Designing a minibinder against the bacterial PTS transporter subunit EIIA

How do you grip a surface where greasy side chains lie among arginines, lysines and histidines? Covering the greasy parts sheds water, but burying a charge without a partner costs energy. That is the problem posed by our target, the bacterial PTS transporter subunit EIIA.

The target sequence: MRLSDLFSDENIELDFPPAEKEKLLEEIIKDLDSKALIKDYDLTLQHVIEREKVMSTGIGNGVAIPHAYSDGVNQLVAGFFRTSHGVDFSAVDGKAVDLIFIILGPKENRRDHIKILAKISRLLHHEEFREGLRKAPTPKAVFDVFKRFGDR

Our starting binder, 86 residues with three helices: MKEYEPDSIEIFLLVLAALLAKSKGKKKLRKYITGLLDEMEEFIDNVESDESLDKLDKVVEKNEKRFFKKAEKYLEEDEEEEEEEQ

This is the structural model for those sequences.
């Protein structure tokens, strides 16, 4: 599975408004719902918040990967959100987060869920990948970064 | 309990990524964690069955403490090198 296969201009949002962590997750799910990617908003949000409470997905270097298994979606759903200012995500390195990958899917999609999480986790230690995402002026440029790093 | 139960492979991946983010300037630790992440991503990318994931579940569960103990050892070695005088 290629990272670029999960993304298009429709699930890439730049200059997304910052908010407190839980409110930000609400707005992210609302954005995906407005694009018909969510089947059950309340259930999806509940599962994302419950997963986040287990262990923060703010993994450092300004990145968070909120994710959950949820029957609130019909299939694997991904989104990339870049906020205009850093958000306190209780990240492990104490730094504010501006790059957010959200991954959602029903439990039967476990293999794909794990494949995407492994790929993103590996790529996020590369500064060039993170800086490419921060400097991208358009969703198409973000998509090109995904192709350059995530399709190998 | 009866609440959301996290996936052990996903948690392990995130812990490794988090350790890597906190390892700036710690060469041995970074090399070890990067190596683990690269190996896991390569294995996972080639998974075509739930049975293969179940095997990885067992490997992670049985070896998690050993992996983190080795990471701690490399962290200590990197700190000793940074504290060298002269």
């Amino acid at each position: 599975m290629r990272l670029s296969d999960l993304f298009s201009d429709e699930n890439i949002e730049l200059d997304f408004p910052p908010a407190e962590k839980e409110k930000l997750l609400e707005e992210i799910i609302k954005d995906l719902d407005s694009k018909a990617l969510i089947k059950d908003y309340d259930l999806t949000l509940q599962h994302v918040i419950e997963r986040e409470k287990v262990m923060s997905t703010g993994i450092g270097n300004g990145v968070a990967i909120p994710h959950a298994y949820s029957d609130g979606v019909n299939q694997l759903v991904a989104g990339f959100f870049r906020t205009s200012h850093g958000v306190d995500f209780s990240a492990v390195d104490g730094k504010a987060v501006d790059l957010i990958f959200i991954i959602l899917g029903p439990k039967e999609n476990r293999r794909d869920h794990i494949k995407i999480l492994a790929k993103i986790s590996r790529l996020l230690h590369h500064e060039e990948f993170r800086e490419g995402l921060r400097k991208a002026p358009t969703p198409k440029a973000v998509f090109d970064v995904f192709k350059r790093f995530g399709d190998r | 309990m009866k609440e959301y139960e996290p996936d052990s492979i996903e948690i392990f991946l995130l812990v490794l990524a988090a350790l890597l983010a906190k390892s700036k300037g710690k060469k041995k630790l970074r090399k070890y964690i990067t190596g683990l992440l690269d190996e896991m991503e390569e294995f996972i990318d080639n998974v075509e069955s739930d049975e293969s994931l179940d095997k990885l579940d067992k490997v992670v569960e049985k070896n998690e403490k050993r992996f983190f103990k080795k990471a701690e050892k490399y962290l200590e070695e990197d700190e000793e090198e940074e504290e060298e005088e002269q």

Every structure and binding outcome here comes from computer prediction, not from measurement. Each design makes substitutions in the best binder so far, the incumbent, and is compared with it.

1. The A18->R/E41->K variant shows essentially unchanged predicted binding. R18 keeps alanine's contact with target V92, reaches M55 and I59, and hydrogen-bonds to the S56 backbone. K41 gives up salt bridges to target K119 and R122 and puts like charge beside K119. A gain may be cancelling a loss; the starting binder remains the incumbent.

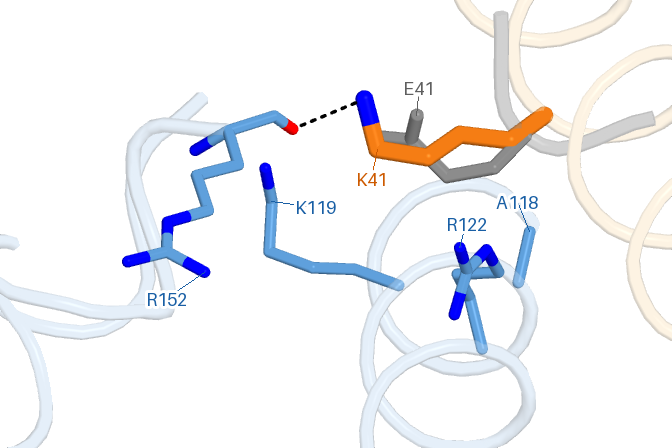
E41->K near target K119 and R122, with the old side chain gray, the new one orange and target residues blue. Throughout, dashed lines are the polar contacts of just the one model drawn; only those that persist from model to model count as bonds in the text.

2. D38->E/D45->S renders the binder more potent in the prediction. On helix 2, D38 only grazes target R122, whereas the longer glutamate rests against it. Position 45 stays marginal, brushing target K115. Extra reach toward an arginine is a plausible explanation, though neither substitution is tested alone. This becomes the incumbent.

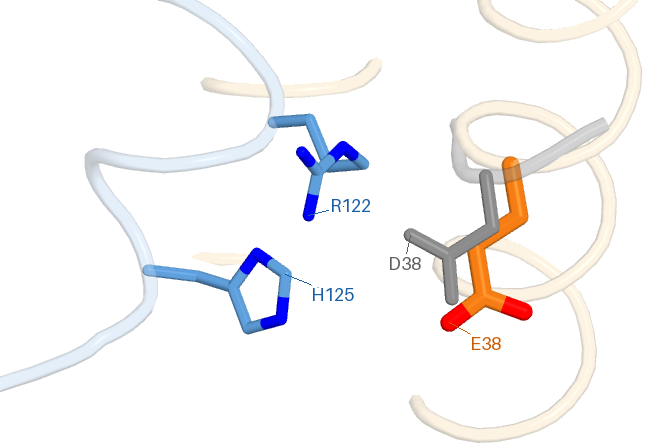
D38->E with target R122 and H125.

3. We can label E10->T/L14->I affinity-neutral, as modelled. On helix 1, threonine loses glutamate's hydrogen bonds to target Y69 and H113 but still touches L117. I14 trades target M55 and T57 for I65, keeping I59 and H67. Those hydrogen bonds appear dispensable here, and the incumbent stays.

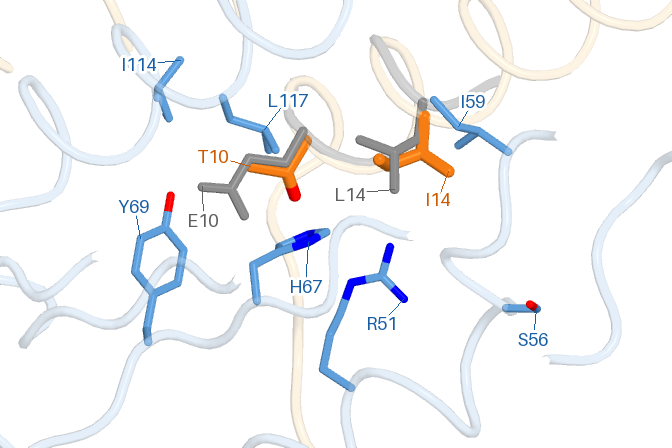
L14->I and E10->T near target I59, H67, Y69 and L117.

4. Here's the takeaway for S45->P/D57->G: predicted binding deteriorates sharply. Proline skims target K115 just as serine does, while glycine forfeits the salt bridge to target R110. Both newcomers are poor helix formers, so disturbance of helices 2 and 3 may matter as much as the missing charge.

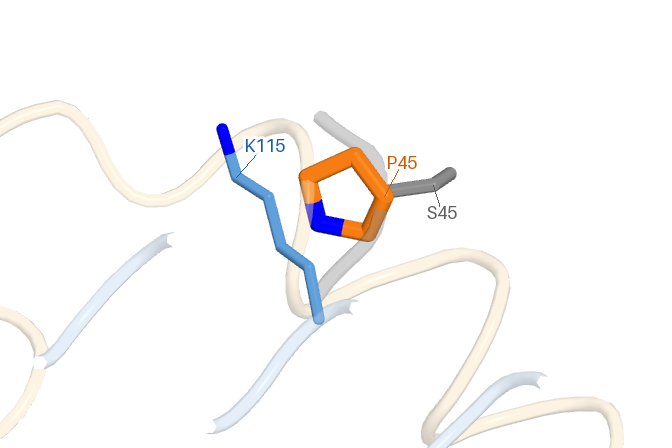
S45->P beside target K115.

5. For I9->V/E10->D/E41->K/D50->E, the computed effect on binding is unfavorable. V9 still meets target I114. D10 pairs with target R51 and H67 but leaves I114 and L117, and E50 bridges both R110 and R111. K41 swaps its salt bridges for like charge near target R122, perhaps with too little compensation this time.

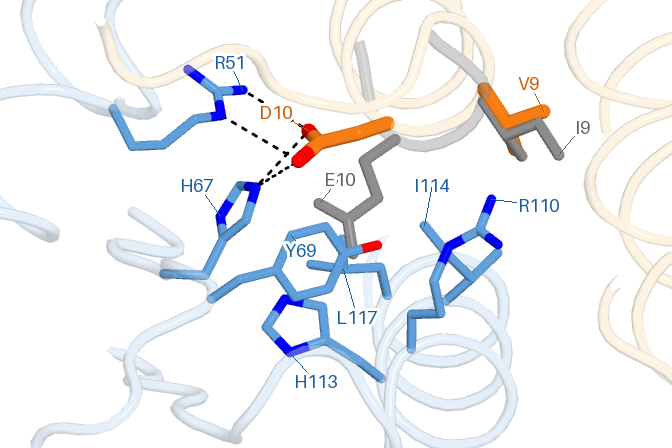
E10->D and I9->V near target R51, H67 and I114.

6. With L20->Y/K22->A/D50->I in place, predicted binding falls. Y20 and A22 keep their predecessors' partners, target H125 and V92. On helix 3, isoleucine cannot replace aspartate's salt bridge to target R111 and makes no lasting contact, so it is the likeliest culprit.

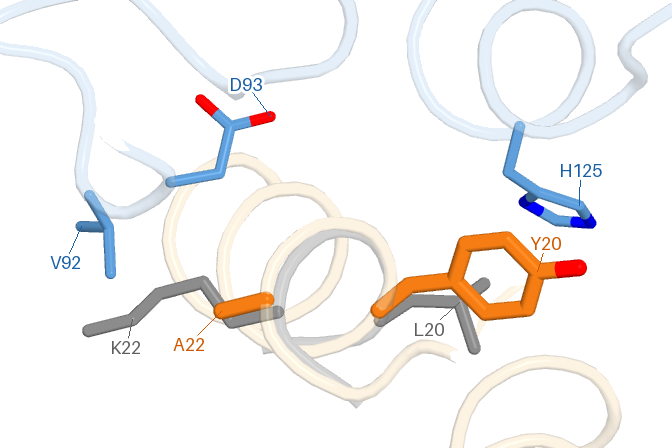
K22->A and L20->Y with target V92 and H125.

7. The E5->K/E41->S/L53->Y variant shows about the same modelled binding. Position 5 hardly participates either way, and S41 abandons the salt bridges to target K119 and R122. Y53 preserves leucine's packing on target R110, R111 and I114 and adds a hydrogen bond to Y69, while binder D7 lets go of Y69 and R110. Tyrosine may offset the losses, but the incumbent stands.

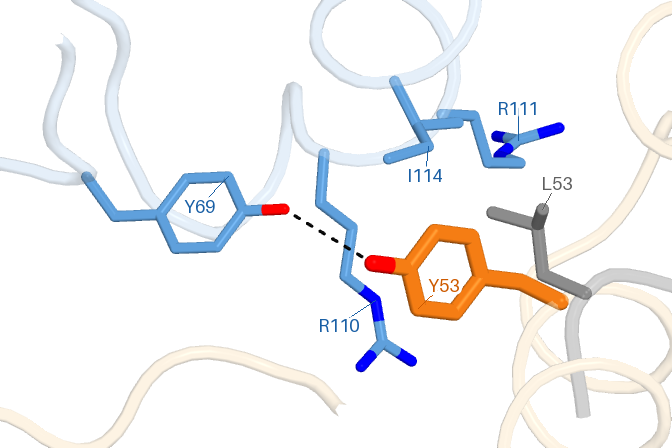
L53->Y among target Y69, R110, R111 and I114.

8. E5->N/D50->E/D57->F leaves the binder less potent in the prediction. N5 has no steady partner, and E50 adds a bridge to target R110 alongside R111. F57 loses its own bridge to R110 and finds nothing to pack against, while binder D7 releases target Y69. The extra bridge apparently cannot cover these losses.

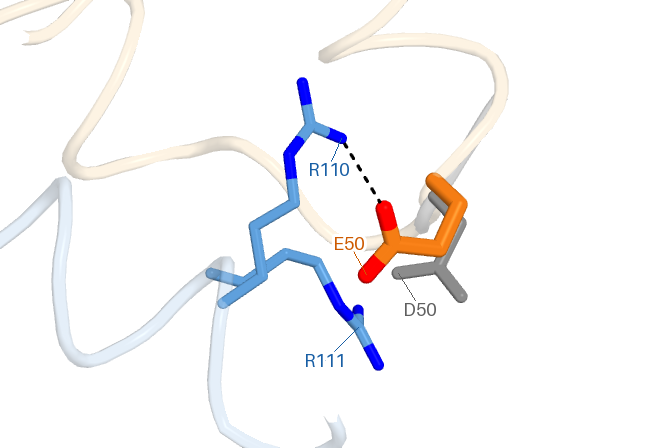
D50->E with target R110 and R111.

9. D7->K/L53->K comes out strongly affinity-reducing in the model. In the loop before helix 1, D7 hydrogen-bonds to target Y69 and pairs with R110; lysine does neither. K53 still touches target R110 but loses leucine's hold on R111 and I114. Bringing positive charges toward these arginines probably hurts, as does sacrificing hydrophobic contact.

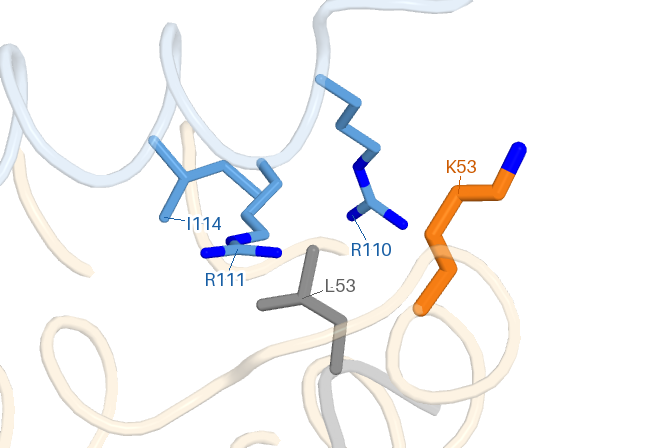
L53->K with target R110, R111 and I114.

10. The takeaway for E10->V/L14->W/E41->D is that predicted binding deteriorates. V10 retains target I114 and L117 without glutamate's hydrogen bonds, and D41 preserves both salt bridges. W14 leaves target H67 and spreads along the loop from M55 to I59. Binder Y4 and P6 lose contacts, suggesting that the bulky ring shifts the fit.

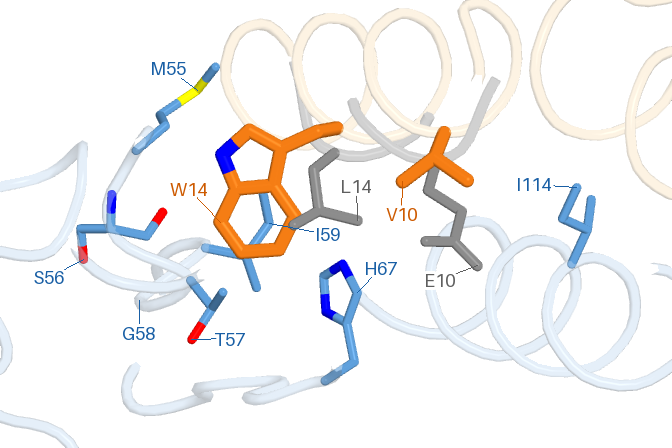
L14->W and E10->V near target M55 to I59, H67 and I114.

11. For A17->L/E41->D/I44->V/F68->L, the computed effect on binding is favorable. A17 scarcely reaches target I59 and S121, but leucine packs against both. D41 keeps the bridges to target K119 and R122, V44 still covers I114, K115 and A118, and position 68 stays off the interface. Filling the space at 17 is the most visible gain, though it is not isolated. All four substitutions enter the new incumbent.

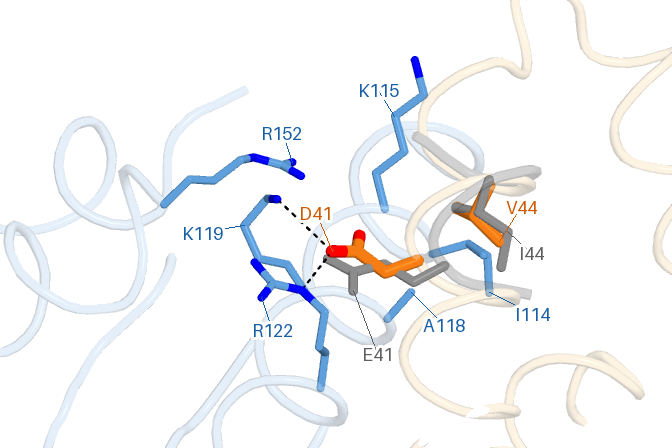
E41->D and I44->V against target I114, K115, A118, K119 and R122.

12. With D7->E/L20->P/E48->Q/L53->I in place, predicted binding falls steeply. The model cannot place this binder reliably, so we have no new contacts to read. The original residues hold target Y69, R110, R111, I114 and H125. Proline within helix 1 is a natural suspect, because it interrupts the helix's backbone hydrogen bonding.

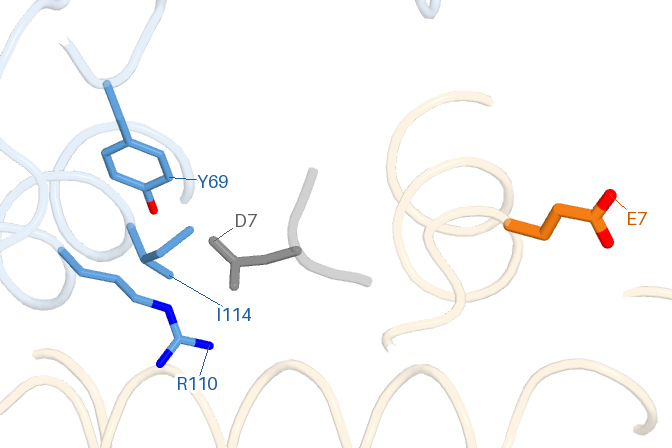
D7->E laid onto the incumbent's pose, with target Y69, R110 and I114.

13. The T34->S/V47->A variant shows reduced predicted binding. Serine barely reaches target H125, where threonine packs. In the loop after helix 2, A47 keeps the backbone hydrogen bond to target K115 but loses valine's contact with R111. These small carbon surfaces seem to earn their place.

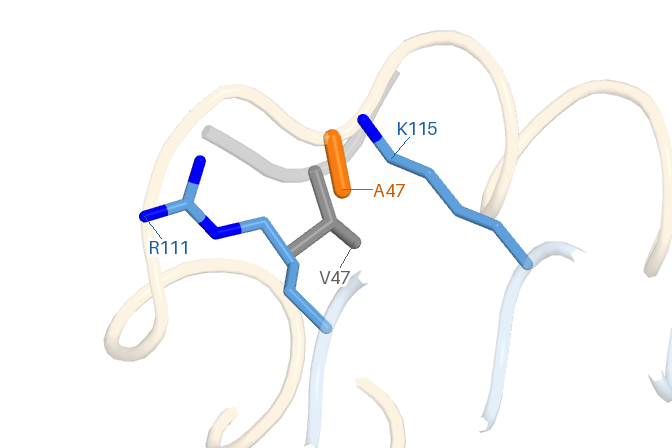
V47->A with target R111 and K115.

14. A21->T/D50->R makes the binder less potent, as modelled. T21 keeps target G60, adds V92 and D93, and hydrogen-bonds to the I59 backbone. R50 replaces the acid paired with target R111 and finds no partner. The charge reversal plausibly outweighs threonine's new contacts, although crowding at 21 remains possible.

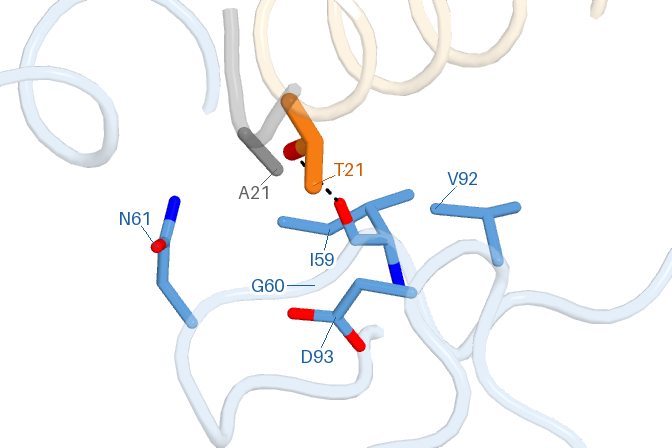
A21->T near target I59, G60, V92 and D93.

15. We can label L14->F/K22->R/E38->R/D41->S affinity-reducing in the prediction. F14 extends leucine's reach to target T57, I65 and H67, while R22 loosens the contact with V92. R38 and S41 surrender helix 2's salt bridges to target K119 and R122. Removing both acids probably costs more than the ring can recover.

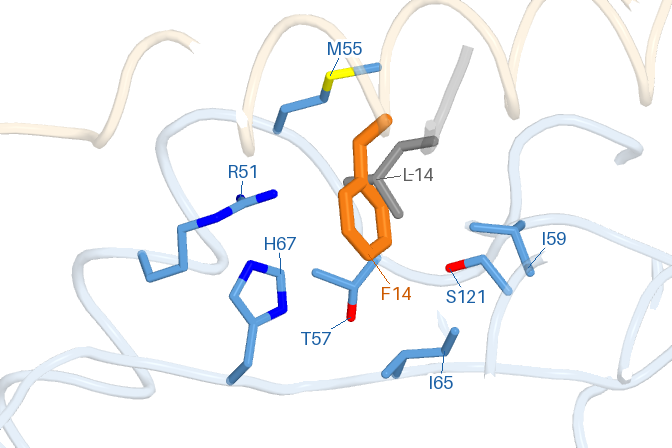
L14->F among target M55, T57, I59, I65 and H67.

16. Here's the takeaway for E38->A/D41->N/L53->V: computed binding deteriorates badly. A38 loses target R122 and H125. N41 still touches target A118 and R122 but, being neutral, forms no salt bridge. The shorter V53 no longer reaches target I114, so charge pairing and hydrophobic packing likely suffer together.

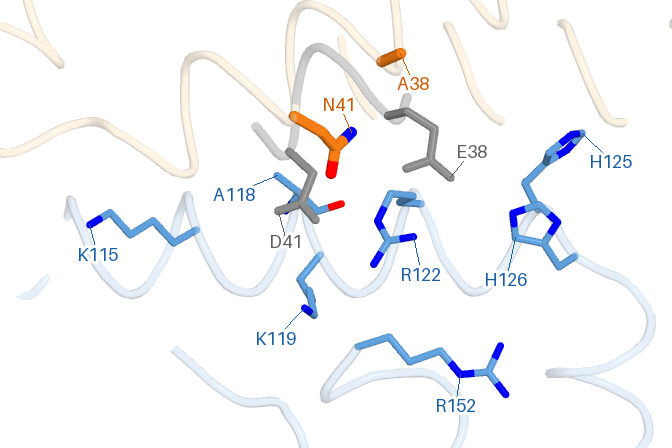
D41->N and E38->A near target K119, R122 and H125.

17. For E10->Y/A21->K, the predicted effect on binding is highly unfavorable. In the incumbent, E10 pairs with target R51 and hydrogen-bonds to H67, and A21 lies against G60. The variant yields no trustworthy placement, so we can only infer that the larger side chains crowd helix 1 off the surface.

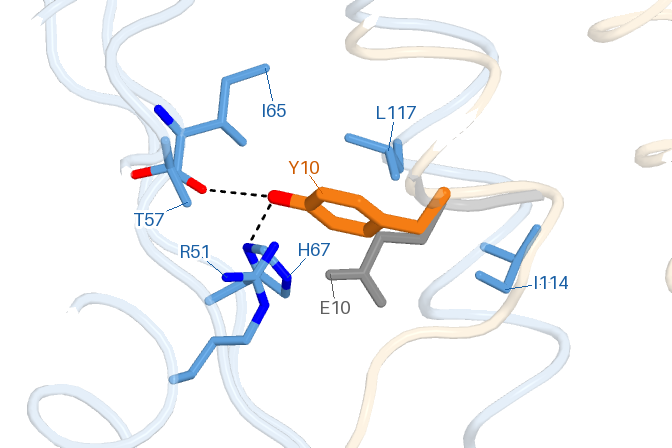
E10->Y near target R51, H67 and L117.

18. With D7->M/I9->L/L53->M/D54->E in place, modelled binding falls sharply. L9 and M53 both retain target I114, though M53 loses R110. D7 and D54 each bridge target R110, and neither replacement holds any steady contact. Binder E10 picks up that arginine, apparently without making up the difference. Even the conservative glutamate fails to reproduce aspartate's pairing here.

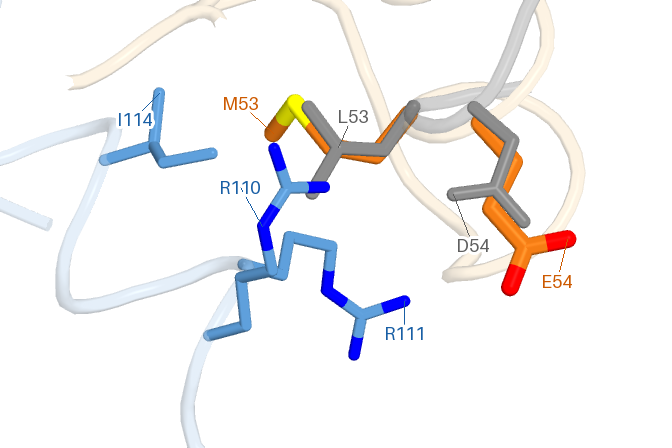
L53->M and D54->E with target R110, R111 and I114.

19. The Y4->N/A18->K/L20->Y variant shows improved predicted binding. N4 gives up tyrosine's contact with target Y69, and Y20 stays against H125, which binder L17 and T34 now engage further. K18 keeps target V92, adds I59 and hydrogen-bonds to the S56 backbone. That echoes the arginine of design 1, now with the acid at 41 intact, so lysine may well contribute. This becomes the incumbent.

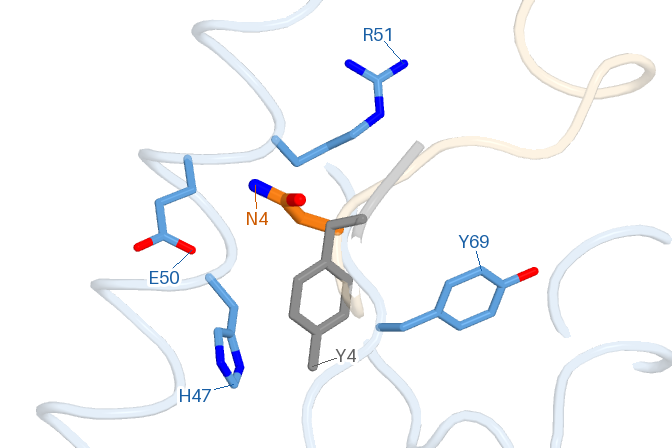
Y4->N near target H47, E50, R51 and Y69.

Design 19 is our best overall, combining the substitutions of designs 2, 11 and 19. It is predicted to bind far better than the starting binder, with a confidently modelled interface.

Its sequence: MKENEPDSIEIFLLVLLKLYAKSKGKKKLRKYITGLLEEMDEFVSNVESDESLDKLDKVVEKNEKRFLKKAEKYLEEDEEEEEEEQ

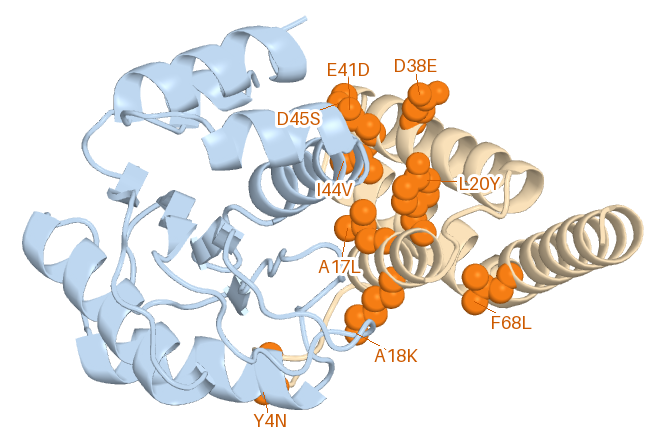
The final complex, with the target pale blue, the binder pale orange and side chains that differ from the start as orange spheres.

So what does this target want? Substitutions are always tested in groups, so single positions remain inferences. The predictions favor a hydrophobic face on binder helix 1, with I9, I11, L13, L14 and L17 covering target M55, I59, I114 and L117, backed by V44 and L53 on I114. They favor acids around that face: binder D7, D50 and D54 for target R110 and R111, E10 for R51, and E38 and D41 near K119 and R122. A long basic side chain at binder 18 can reach the target's S56 backbone, alanine suits 21, and T34 and V47 supply useful edge packing.

They argue against positive charge facing the target's arginines, removing both acids at binder 38 and 41, shrinking 53, large aromatics at 10 and 14, and proline or glycine within the helices.